# Antibody substitutions against a methylated-DNA–protein-cysteine methyltransferase

The target, an Actinomycetota methylated-DNA–[protein]-cysteine S-methyltransferase: MQRAVRSAPYPTEWGPGWVCWDPTGIVHIDLPGAVRPAADNHTIPPEVSALCASLEAYFAGIGELPAAPGLVARAGTTPWRAAVYRIVSAIVTGTTMTYTEVAAAAARPGAARAVGAAMAANPFAPVIPCHRVVGSDGSLRGYRGGVAMKQRLLAMEGSP

The starting antibody Fv: VH: QVQLVESGGGLVKPGGSLRLSCAASGFTFGDYSMNWVRQAPGKGLEWVGRIRSKANSYTTDHAAPVKGRFAISRDDSENTLYLQMNSLKTEDTAVYYCTTNDYTIIDGRPIIIDVWGQGTMVTVSS VL: DIQMTQSPSSLSASVGDRVTITCRAGQSIFLKLNWYQQKPGKAPKLLIYAASRLQSGVPSRFSGSGSGTDFTLTISSLQREDFATYYCQQPGRLSSFGGGTKVEIK

A model of the two together, with the target as the first chain:
Amino acid sequence: MQRAVRSAPYPTEWGPGWVCWDPTGIVHIDLPGAVRPAADNHTIPPEVSALCASLEAYFAGIGELPAAPGLVARAGTTPWRAAVYRIVSAIVTGTTMTYTEVAAAAARPGAARAVGAAMAANPFAPVIPCHRVVGSDGSLRGYRGGVAMKQRLLAMEGSP
Amino acid sequence: QVQLVESGGGLVKPGGSLRLSCAASGFTFGDYSMNWVRQAPGKGLEWVGRIRSKANSYTTDHAAPVKGRFAISRDDSENTLYLQMNSLKTEDTAVYYCTTNDYTIIDGRPIIIDVWGQGTMVTVSS
Amino acid sequence: DIQMTQSPSSLSASVGDRVTITCRAGQSIFLKLNWYQQKPGKAPKLLIYAASRLQSGVPSRFSGSGSGTDFTLTISSLQREDFATYYCQQPGRLSSFGGGTKVEIK
């Protein structure tokens, strides 16, 4: 039997984003611009409400992304992916790492494409800040919310 | 009630050192990022630096003119913010304010916290 | 660091006047802009955050607008207590203030 997934919005100047959960906890974050039905009328768990408020503050430029070790653990479906998300989560706001650097830090030098796959599979962008991982030539490659959103997030954080 | 009180200002010669303190009360100090801001007599506001909360690993950032000479630290058990100022120059003469750099959540929404101390005067003169 | 250029540096106005103050960022800062009021001998007081959000306890005659690089603080009908110096601030990682605008009685 498939679990019911609930969602709650967080407002931004680019439209709402969403935090999604089921009985096991938070399962997904939608970046601004995602389309969902009107919010459900059920009670929002405190941890979801807090994350929504943190995301609203971040997109308004009055707060930074929260540390979320529980979400890092949930996203890391293999030991290597868990290590990649932990490394990415440690990238300081306003800085970046390359895919090659992340691969080397995760003890798999040469695995830049696998790092890219882990970034594409990240269910908790921007809290696991895969937008801070860029090409060695400075190119943005891709992002779940599109390259324009990745550019916005980096610029909001003060990356050159 | 939320309150910030700076202390430790005074007269110091160029090349000297001084440590400023900022005592916080009325809120859970350890949850919030904090700033130092200065204002030279008759001049505008100048950001000096920031220290983040424990949740953000106490990371710091400093303005270019003070980088390498000033260090920001905090003691959450004493609800106190510090500014260690070394290799002081006459252009460091200013009133130094501590202030909040964060928000709180009211009714599920983020509200910015705006608290400033009254400032403490630092004079760097031969 | 992001240069914040504030203008004018001073202006003279009468009670009841509409006053506008502008702030330009050297690169896009989106909505990350605060406005402060400072009276002589006092600490600054936040008026506007996130470009247009009014801080609690601030009179509704104050408003902020803009996004990206160009921002405006407006006082719709200047009051006696509004004669002060006003600063914009981008509160990003390496924060910076504008040079200030002194609003003086005419």
């Amino acid at each position: 039997m498939q679990r019911a997934v609930r969602s709650a919005p967080y407002p931004t100047e680019w439209g709402p984003g969403w935090v999604c959960w089921d009985p096991t906890g938070i399962v997904h974050i939608d970046l601004p611009g995602a389309v969902r039905p009107a919010a459900d009328n059920h009670t929002i768990p405190p941890e979801v409400s807090a994350l929504c408020a943190s995301l609203e503050a971040y997109f308004a430029g009055i707060g930074e992304l929260p540390a979320a070790p529980g979400l890092v653990a949930r996203a890391g479906t293999t030991p290597w992916r868990a290590a990649v998300y932990r490394i990415v989560s440690a990238i300081v706001t306003g800085t970046t790492m390359t895919y090659t650097e992340v691969a080397a830090a995760a003890a798999r030098p040469g695995a830049a494409r696998a790092v890219g796959a882990a970034m594409a599979a990240n269910p908790f962008a921007p809290v696991i800040p895969c937008h801070r991982v860029v090409g060695s030539d400075g190119s943005l490659r891709g992002y779940r919310g599109g390259v324009a959103m990745k550019q916005r997030l980096l610029a909001m954080e003060g990356s050159p | 009630q939320v309150q910030l009180v700076e202390s430790g200002g005074g007269l110091v010669k160029p090349g000297g050192s001084l440590r400023l303190s900022c005592a916080a009360s009325g809120f859970t100090f350890g949850d919030y990022s904090m700033n130092w801001v200065r204002q030279a007599p008759g001049k505008g506001l100048e950001w000096v630096g920031r220290i983040r909360s424990k949740a953000n690993s106490y990371t710091t950032d400093h303005a270019a003119p003070v980088k390498g000479r000033f260090a920001i630290s905090r003691d959450d058990s004493e609800n106190t913010l510090y500014l260690q100022m070394n290799s002081l120059k006459t252009e460091d003469t200013a009133v130094y304010y501590c202030t909040t750099n964060d928000y709180t959540i009211i009714d599920g929404r983020p509200i910015i916290i705006d608290v400033w101390g009254q400032g403490t005067m630092v004079t760097v003169s031969s | 660091d992001i240069q914040m250029t504030q203008s004018p540096s001073s202006l003279s106005a009468s009670v009841g006047d509409r006053v506008t103050i502008t702030c330009r960022a050297g690169q896009s800062i989106f909505l990350k802009l605060n406005w402060y009021q400072q009276k002589p001998g006092k600490a600054p007081k936040l008026l506007i955050y996130a470009a247009s959000r009014l801080q609690s306890g601030v009179p509704s005659r104050f408003s902020g607008s803009g996004s990206g690089t160009d921002f405006t603080l407006t006082i719709s009908s200047l009051q006696r207590e509004d004669f002060a110096t006003y600063y914009c601030q981008q509160p990003g990682r390496l924060s910076s203030f504008g040079g200030g605008t002194k609003v003086e009685i005419k």

The site includes the target's helix and loop from A53 to E64, with E13, W14 and the stretch from R152 to M156 nearby. Heavy-chain CDR-H3 lies along the helix, light-chain CDR-L1 reaches W14 and M156, and heavy-chain R52 pairs with target E64. Numbering runs sequentially along each chain. All structures and binding effects here come from computation, and none from measurement.

Each design is compared with the current lead, initially the starting Fv.

## The light-chain face

Q: What does light-chain F30G do?

A: It is probably unfavorable in the prediction. The phenylalanine rests against target W14, R152, A155 and M156, whereas glycine keeps no consistent contact. Removing the ring likely leaves this largely nonpolar patch uncovered. The current lead stands.

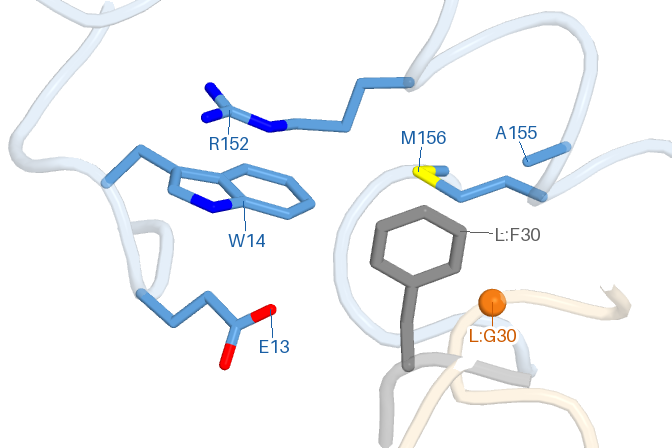
Light-chain F30G near target W14, R152, A155 and M156, with the old side chain gray, the new one orange and target residues blue. Here and below, any dashes link polar atoms that lie close in one sampled model; the text goes by what most predictions agree on, which may be fewer bonds.

Q: How does light-chain A50L, in CDR-L2, fare?

A: It is predicted to destabilize the complex greatly. The alanine only grazes target A60 and I62, and with leucine no reliable binding arrangement emerges. There may be too little room for a larger side chain, so alanine stays.

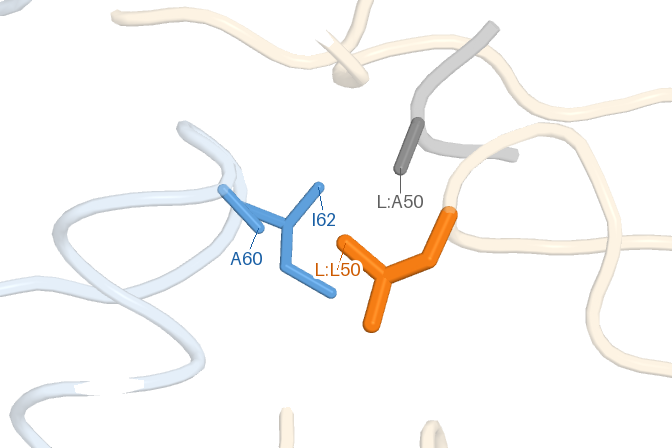
Light-chain A50L beside target A60 and I62.

Q: What happens with heavy-chain I105G plus light-chain L31V/K32I/R93K?

A: Predicted binding is sharply reduced, and the set is dropped. In the current lead, heavy-chain I105 contacts target A53, light-chain L31 meets target E13, and light-chain R93 brushes target T93 and G94. Light-chain K32 lies against target G61 and hydrogen-bonds to the M156 backbone. The variant cannot be placed confidently, and no single substitution can be blamed.

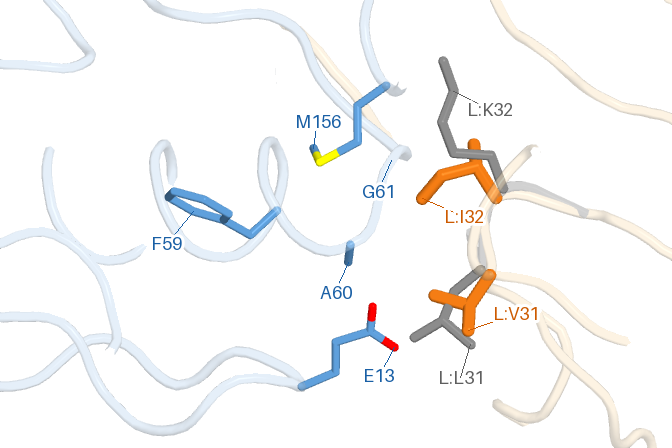
Light-chain K32I/L31V laid onto the earlier design's pose, near target E13, F59, A60, G61 and M156.

Q: And light-chain K32G on its own?

A: This is computed to be highly unfavorable, with no dependable pose. Glycine can supply neither lysine's packing on target G61 nor its reach to the M156 backbone. A long side chain ending in a hydrogen-bond donor seems to matter here, and lysine is retained.

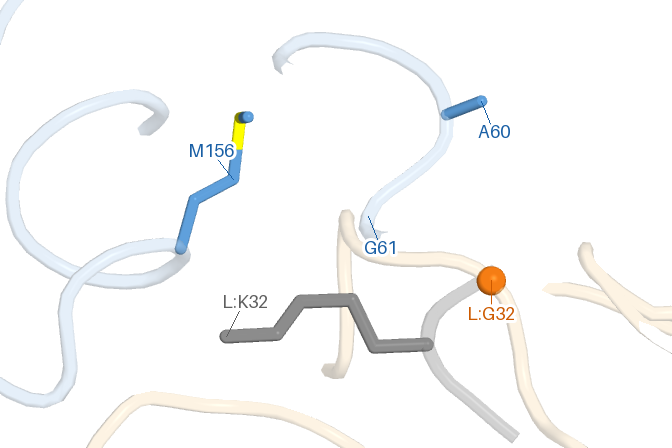
Light-chain K32G with target A60, G61 and M156.

## The target helix and the W14 patch

Q: What follows from heavy-chain I105F, in CDR-H3?

A: Predicted binding falls steeply, so isoleucine stays. Phenylalanine still contacts target A53, and light-chain R93 gains packing on target V92. However, heavy-chain R109 and light-chain R53 lose their salt bridges to target E56. The bulky ring may shift how the antibody sits on the helix.

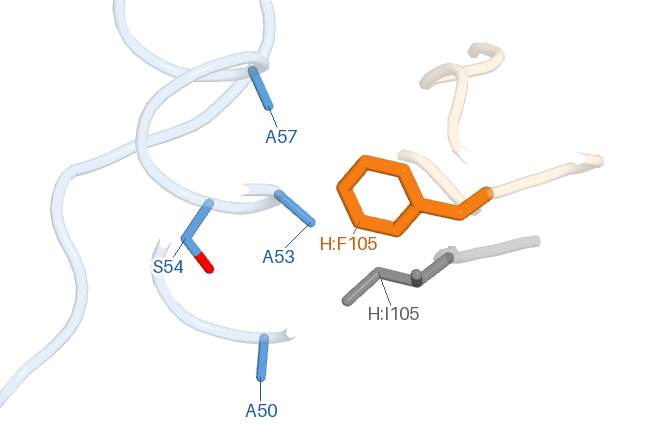
Heavy-chain I105F beside target A50, A53, S54 and A57.

Q: What is the effect of heavy-chain P110G?

A: A large destabilization is predicted, and the current lead is kept. Proline fits against target A53, E56, A57 and I62, while the glycine design finds no convincing pose. Glycine removes nonpolar surface and frees the backbone, and either could unsettle CDR-H3.

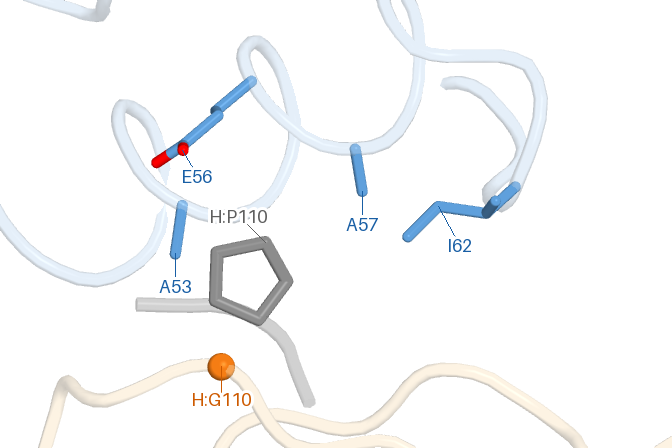
Heavy-chain P110G against target A53, E56, A57 and I62.

Q: How does light-chain F30R compare?

A: It is computed to be very unfavorable and is discarded. Arginine keeps target W14 and forms a salt bridge with E13, but gives up R152, A155 and M156. Heavy-chain Y103 also gains contact with target S54. An exposed charge pair apparently cannot replace the ring's nonpolar packing.

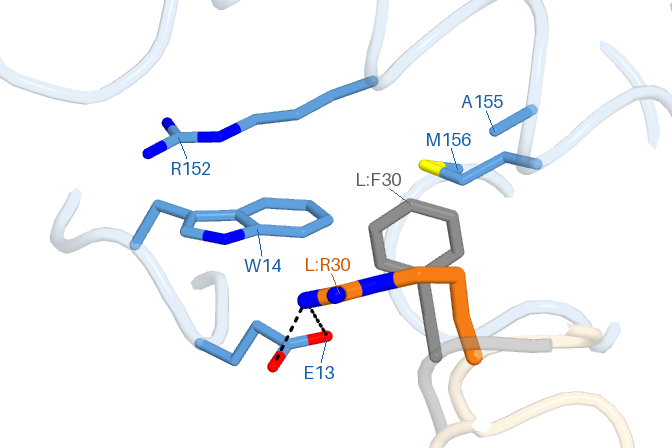
Light-chain F30R among target E13, W14, R152, A155 and M156.

Q: What about heavy-chain Y103M?

A: Predicted binding is reduced. Tyrosine spans target A57, I62 and G63, while methionine holds A57 and I62 but misses G63. A flat ring probably covers this shallow surface better than a flexible chain, and tyrosine remains.

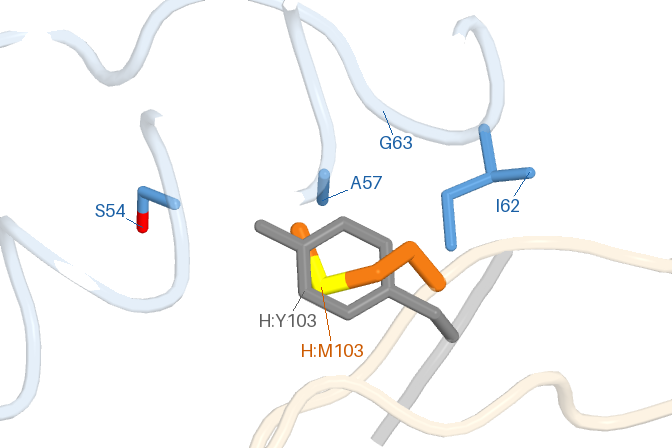
Heavy-chain Y103M near target S54, A57, I62 and G63.

## CDR-H2 and CDR-L2

Q: What does heavy-chain A55K change?

A: Predicted binding is essentially unchanged. This CDR-H2 alanine makes only glancing contact with target A67, and lysine finds no lasting partner, presumably staying in solvent. The substitution is not adopted.

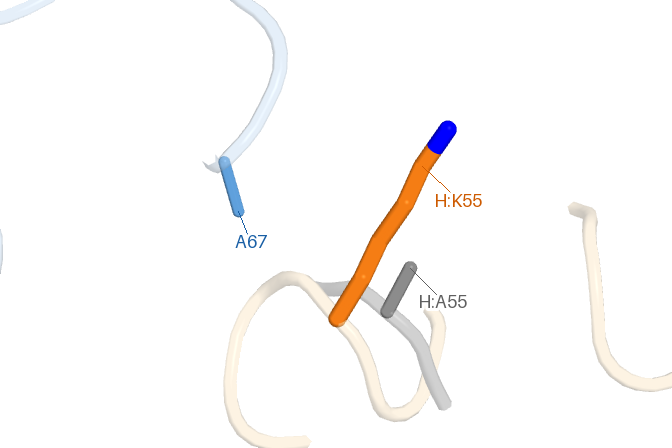
Heavy-chain A55K near target A67.

Q: What comes of light-chain R53F?

A: The complex is predicted to be much less stable, so arginine stays. It forms a salt bridge with target E56, whereas the phenylalanine design has no trustworthy pose. A purely nonpolar ring may be a poor neighbor for this acidic part of the target.

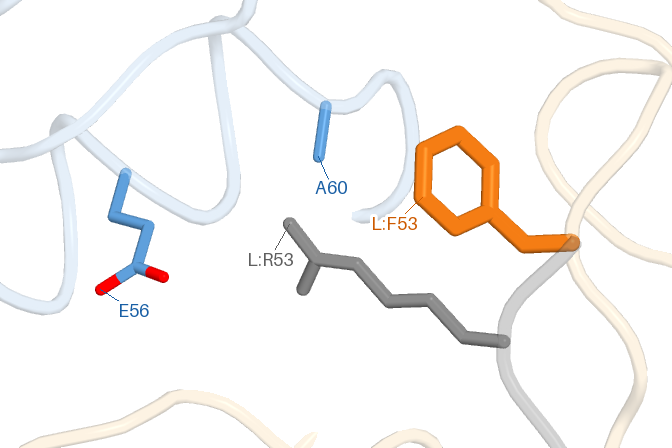
Light-chain R53F beside target E56 and A60.

## Around target I62

Q: What does heavy-chain P110V do?

A: It is predicted to stabilize the complex and becomes the current lead. Valine keeps proline's contacts with target A53, A57 and I62 but leaves E56, which also loses its salt bridge to heavy-chain R109. Meanwhile, heavy-chain Y103 gains a hydrogen bond to the target E64 backbone, heavy-chain I105 reaches target A50, and light-chain A50 settles on target I62. Unlike glycine, valine preserves compact nonpolar bulk, and it may let its neighbors fit more closely.

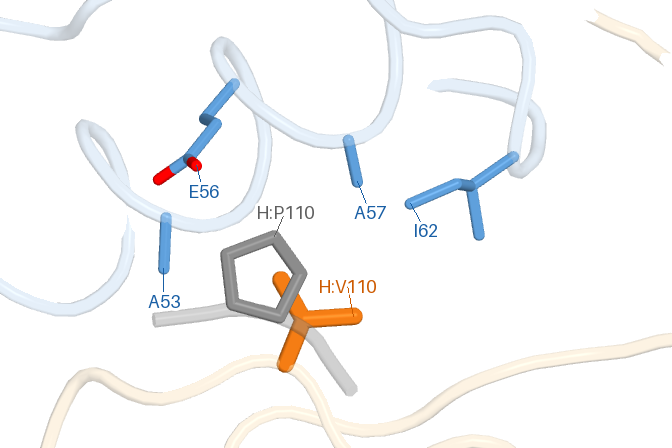
Heavy-chain P110V against target A53, E56, A57 and I62.

Q: On this background, how does heavy-chain Y103R fare?

A: It is computed to be unfavorable and is set aside. Arginine retains target I62 and the hydrogen bond to the E64 backbone, but loses A57 and G63. Heavy-chain V110 also leaves target A53, light-chain L31 leaves target E13, and light-chain R53 no longer pairs with target E56. As with methionine, a flexible chain seems a poor stand-in for the ring.

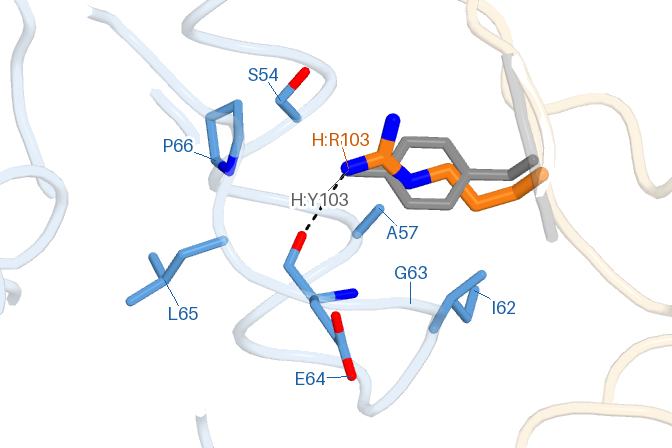
Heavy-chain Y103R with target S54, A57, I62, G63 and E64.

Q: What results from heavy-chain I112M?

A: The prediction shows little difference. Either side chain only skims target I62, so exchanging one nonpolar residue for another alters little. The current lead keeps isoleucine.

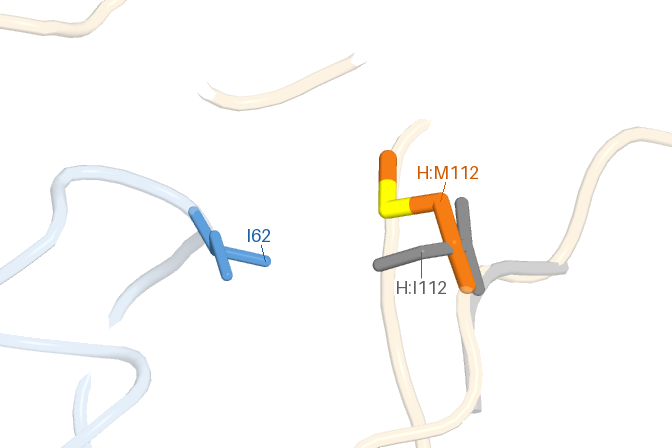
Heavy-chain I112M beside target I62.

Q: What happens with heavy-chain V110P plus light-chain F30Y/L31Y/P91R?

A: Predicted binding is greatly reduced, and none of the set is kept. Light-chain Y30 contacts target W14 in place of A155 and M156. Light-chain Y31 extends from target E13 to W14, F59 and A60, hydrogen-bonding to the F59 backbone. Light-chain R91 grazes target G61 and I62, where proline had no stable contact.

Heavy-chain P110 contacts target E56 and A57, giving up A53 and I62. Heavy-chain R109 regains its salt bridge to target E56, and heavy-chain I112 meets target I62. However, heavy-chain Y103 loses its bond to target E64, and light-chain A50 leaves target I62. The larger light-chain residues may crowd the site, but their effects cannot be separated.

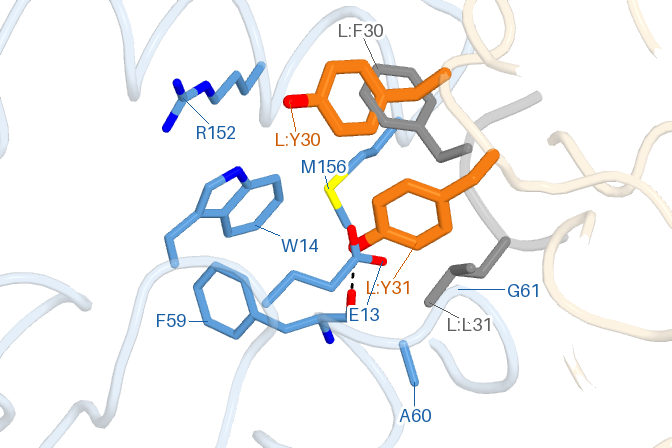
Light-chain L31Y/F30Y near target E13, W14, F59, A60, G61 and M156.

## CDR-L3 and the neighboring loops

Q: What is the effect of light-chain G92N?

A: Predicted binding is improved, making this the current lead. Glycine has no regular partner, while asparagine lightly touches target M156, E157 and G158. Light-chain F30 exchanges target A155 for F59 and G61, and light-chain R93 gains target T95. Light-chain L31 loses its packing on target E13, and light-chain R53 its salt bridge to target E56. Asparagine's amide suits the exposed backbone at a helix end, though such faint contacts do not fully explain the gain.

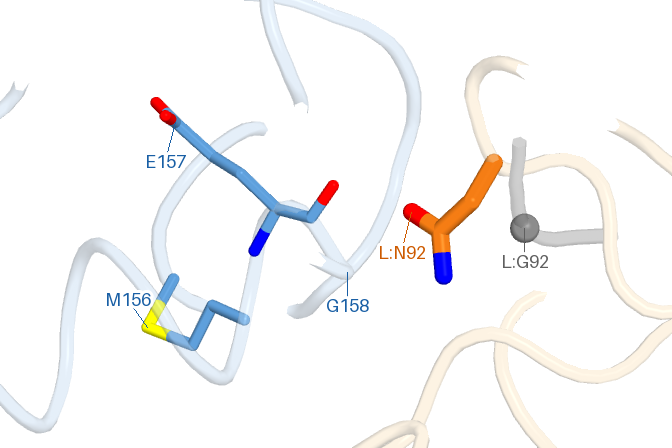
Light-chain G92N beside target M156, E157 and G158.

Q: How does heavy-chain I111T turn out?

A: It is predicted to destabilize the complex, so isoleucine is retained. Neither residue makes sustained contact with the target, leaving the result unexplained by contacts. Isoleucine might help support the shape of CDR-H3.

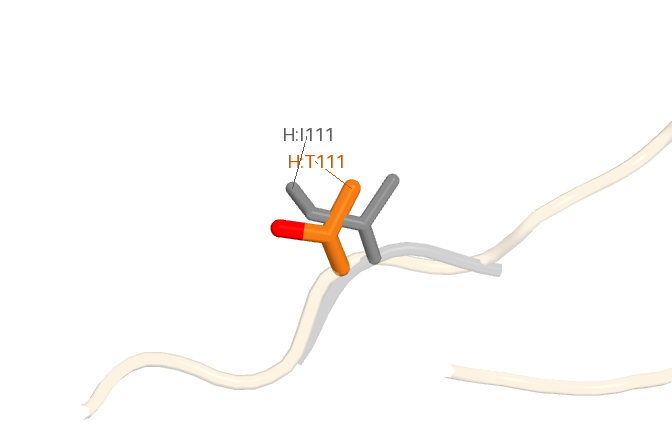
Heavy-chain I111T, with no target residue close enough to be drawn.

Q: What about heavy-chain I105V/V110P plus light-chain L31M/R53H?

A: The combination is computed to be favorable and becomes the current lead. Heavy-chain V105 keeps target A53, and heavy-chain position 110 moves from target I62 to E56 and A57. Light-chain M31 nestles against target A60, G61 and M156, where leucine only brushed E13 and A60. Light-chain H53 hydrogen-bonds to target E13, replacing arginine's packing on I62.

Elsewhere in the heavy chain, Y103 trades its hydrogen bond to target E64 for one to S54, R109 pairs with target E56 again, and I112 packs against target I62. Heavy-chain T59 leaves target V92, and light-chain F30 leaves target F59. Methionine's flexibility and histidine's polar ring plausibly suit these surfaces, but the credit belongs to the whole set.

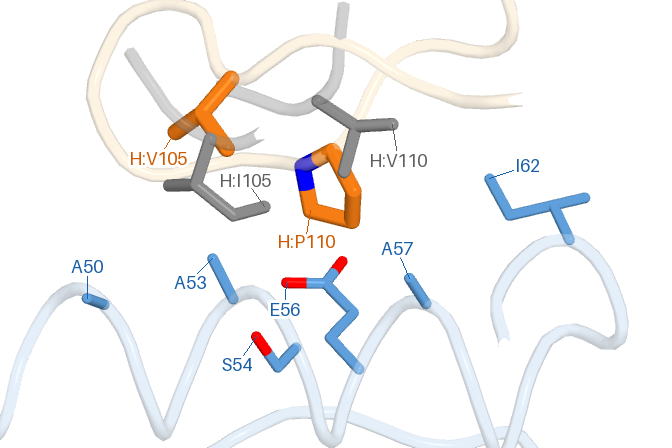
Heavy-chain V110P/I105V along target A50, A53, S54, E56, A57 and I62.

## The whole interface

This last design is the best overall, with predicted binding far better than the start and a confidently modelled interface. It carries heavy-chain I105V and light-chain L31M/R53H/G92N, with proline restored at heavy-chain 110.

Its sequence: VH: QVQLVESGGGLVKPGGSLRLSCAASGFTFGDYSMNWVRQAPGKGLEWVGRIRSKANSYTTDHAAPVKGRFAISRDDSENTLYLQMNSLKTEDTAVYYCTTNDYTVIDGRPIIIDVWGQGTMVTVSS VL: DIQMTQSPSSLSASVGDRVTITCRAGQSIFMKLNWYQQKPGKAPKLLIYAASHLQSGVPSRFSGSGSGTDFTLTISSLQREDFATYYCQQPNRLSSFGGGTKVEIK

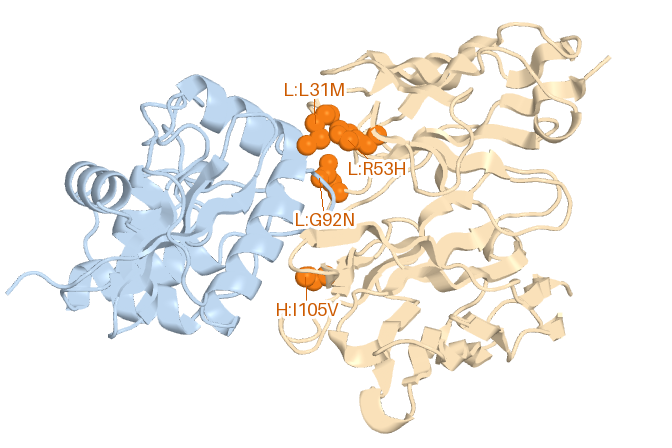
The final complex, with the target pale blue, the binder pale orange and side chains that differ from the start as orange spheres.

Along the target's A53–G63 surface, the predictions favor an aromatic ring at heavy-chain 103 and compact nonpolar residues at heavy-chain 105 (isoleucine or valine) and 110 (proline or valine). Heavy-chain R52 and R109 pair with target E64 and E56 in the final model, although the E56 bridge can be lost while predicted binding improves.

Around target M156, they favor light-chain F30 for nonpolar cover, K32 for a backbone hydrogen bond, and N92, which in the final model also bonds to that backbone and packs against target E157. Light-chain M31 and H53 fit well, with support only as part of a combination. Light-chain 50 appears best kept small, and light-chain 53 able to hydrogen-bond.

The predictions argue against glycine at light-chain 32, heavy-chain 110 and probably light-chain 30. They also disfavor leucine at light-chain 50, phenylalanine at heavy-chain 105 or light-chain 53, flexible chains in place of the light-chain F30 and heavy-chain Y103 rings, and threonine at heavy-chain 111, even though that position lies away from the target.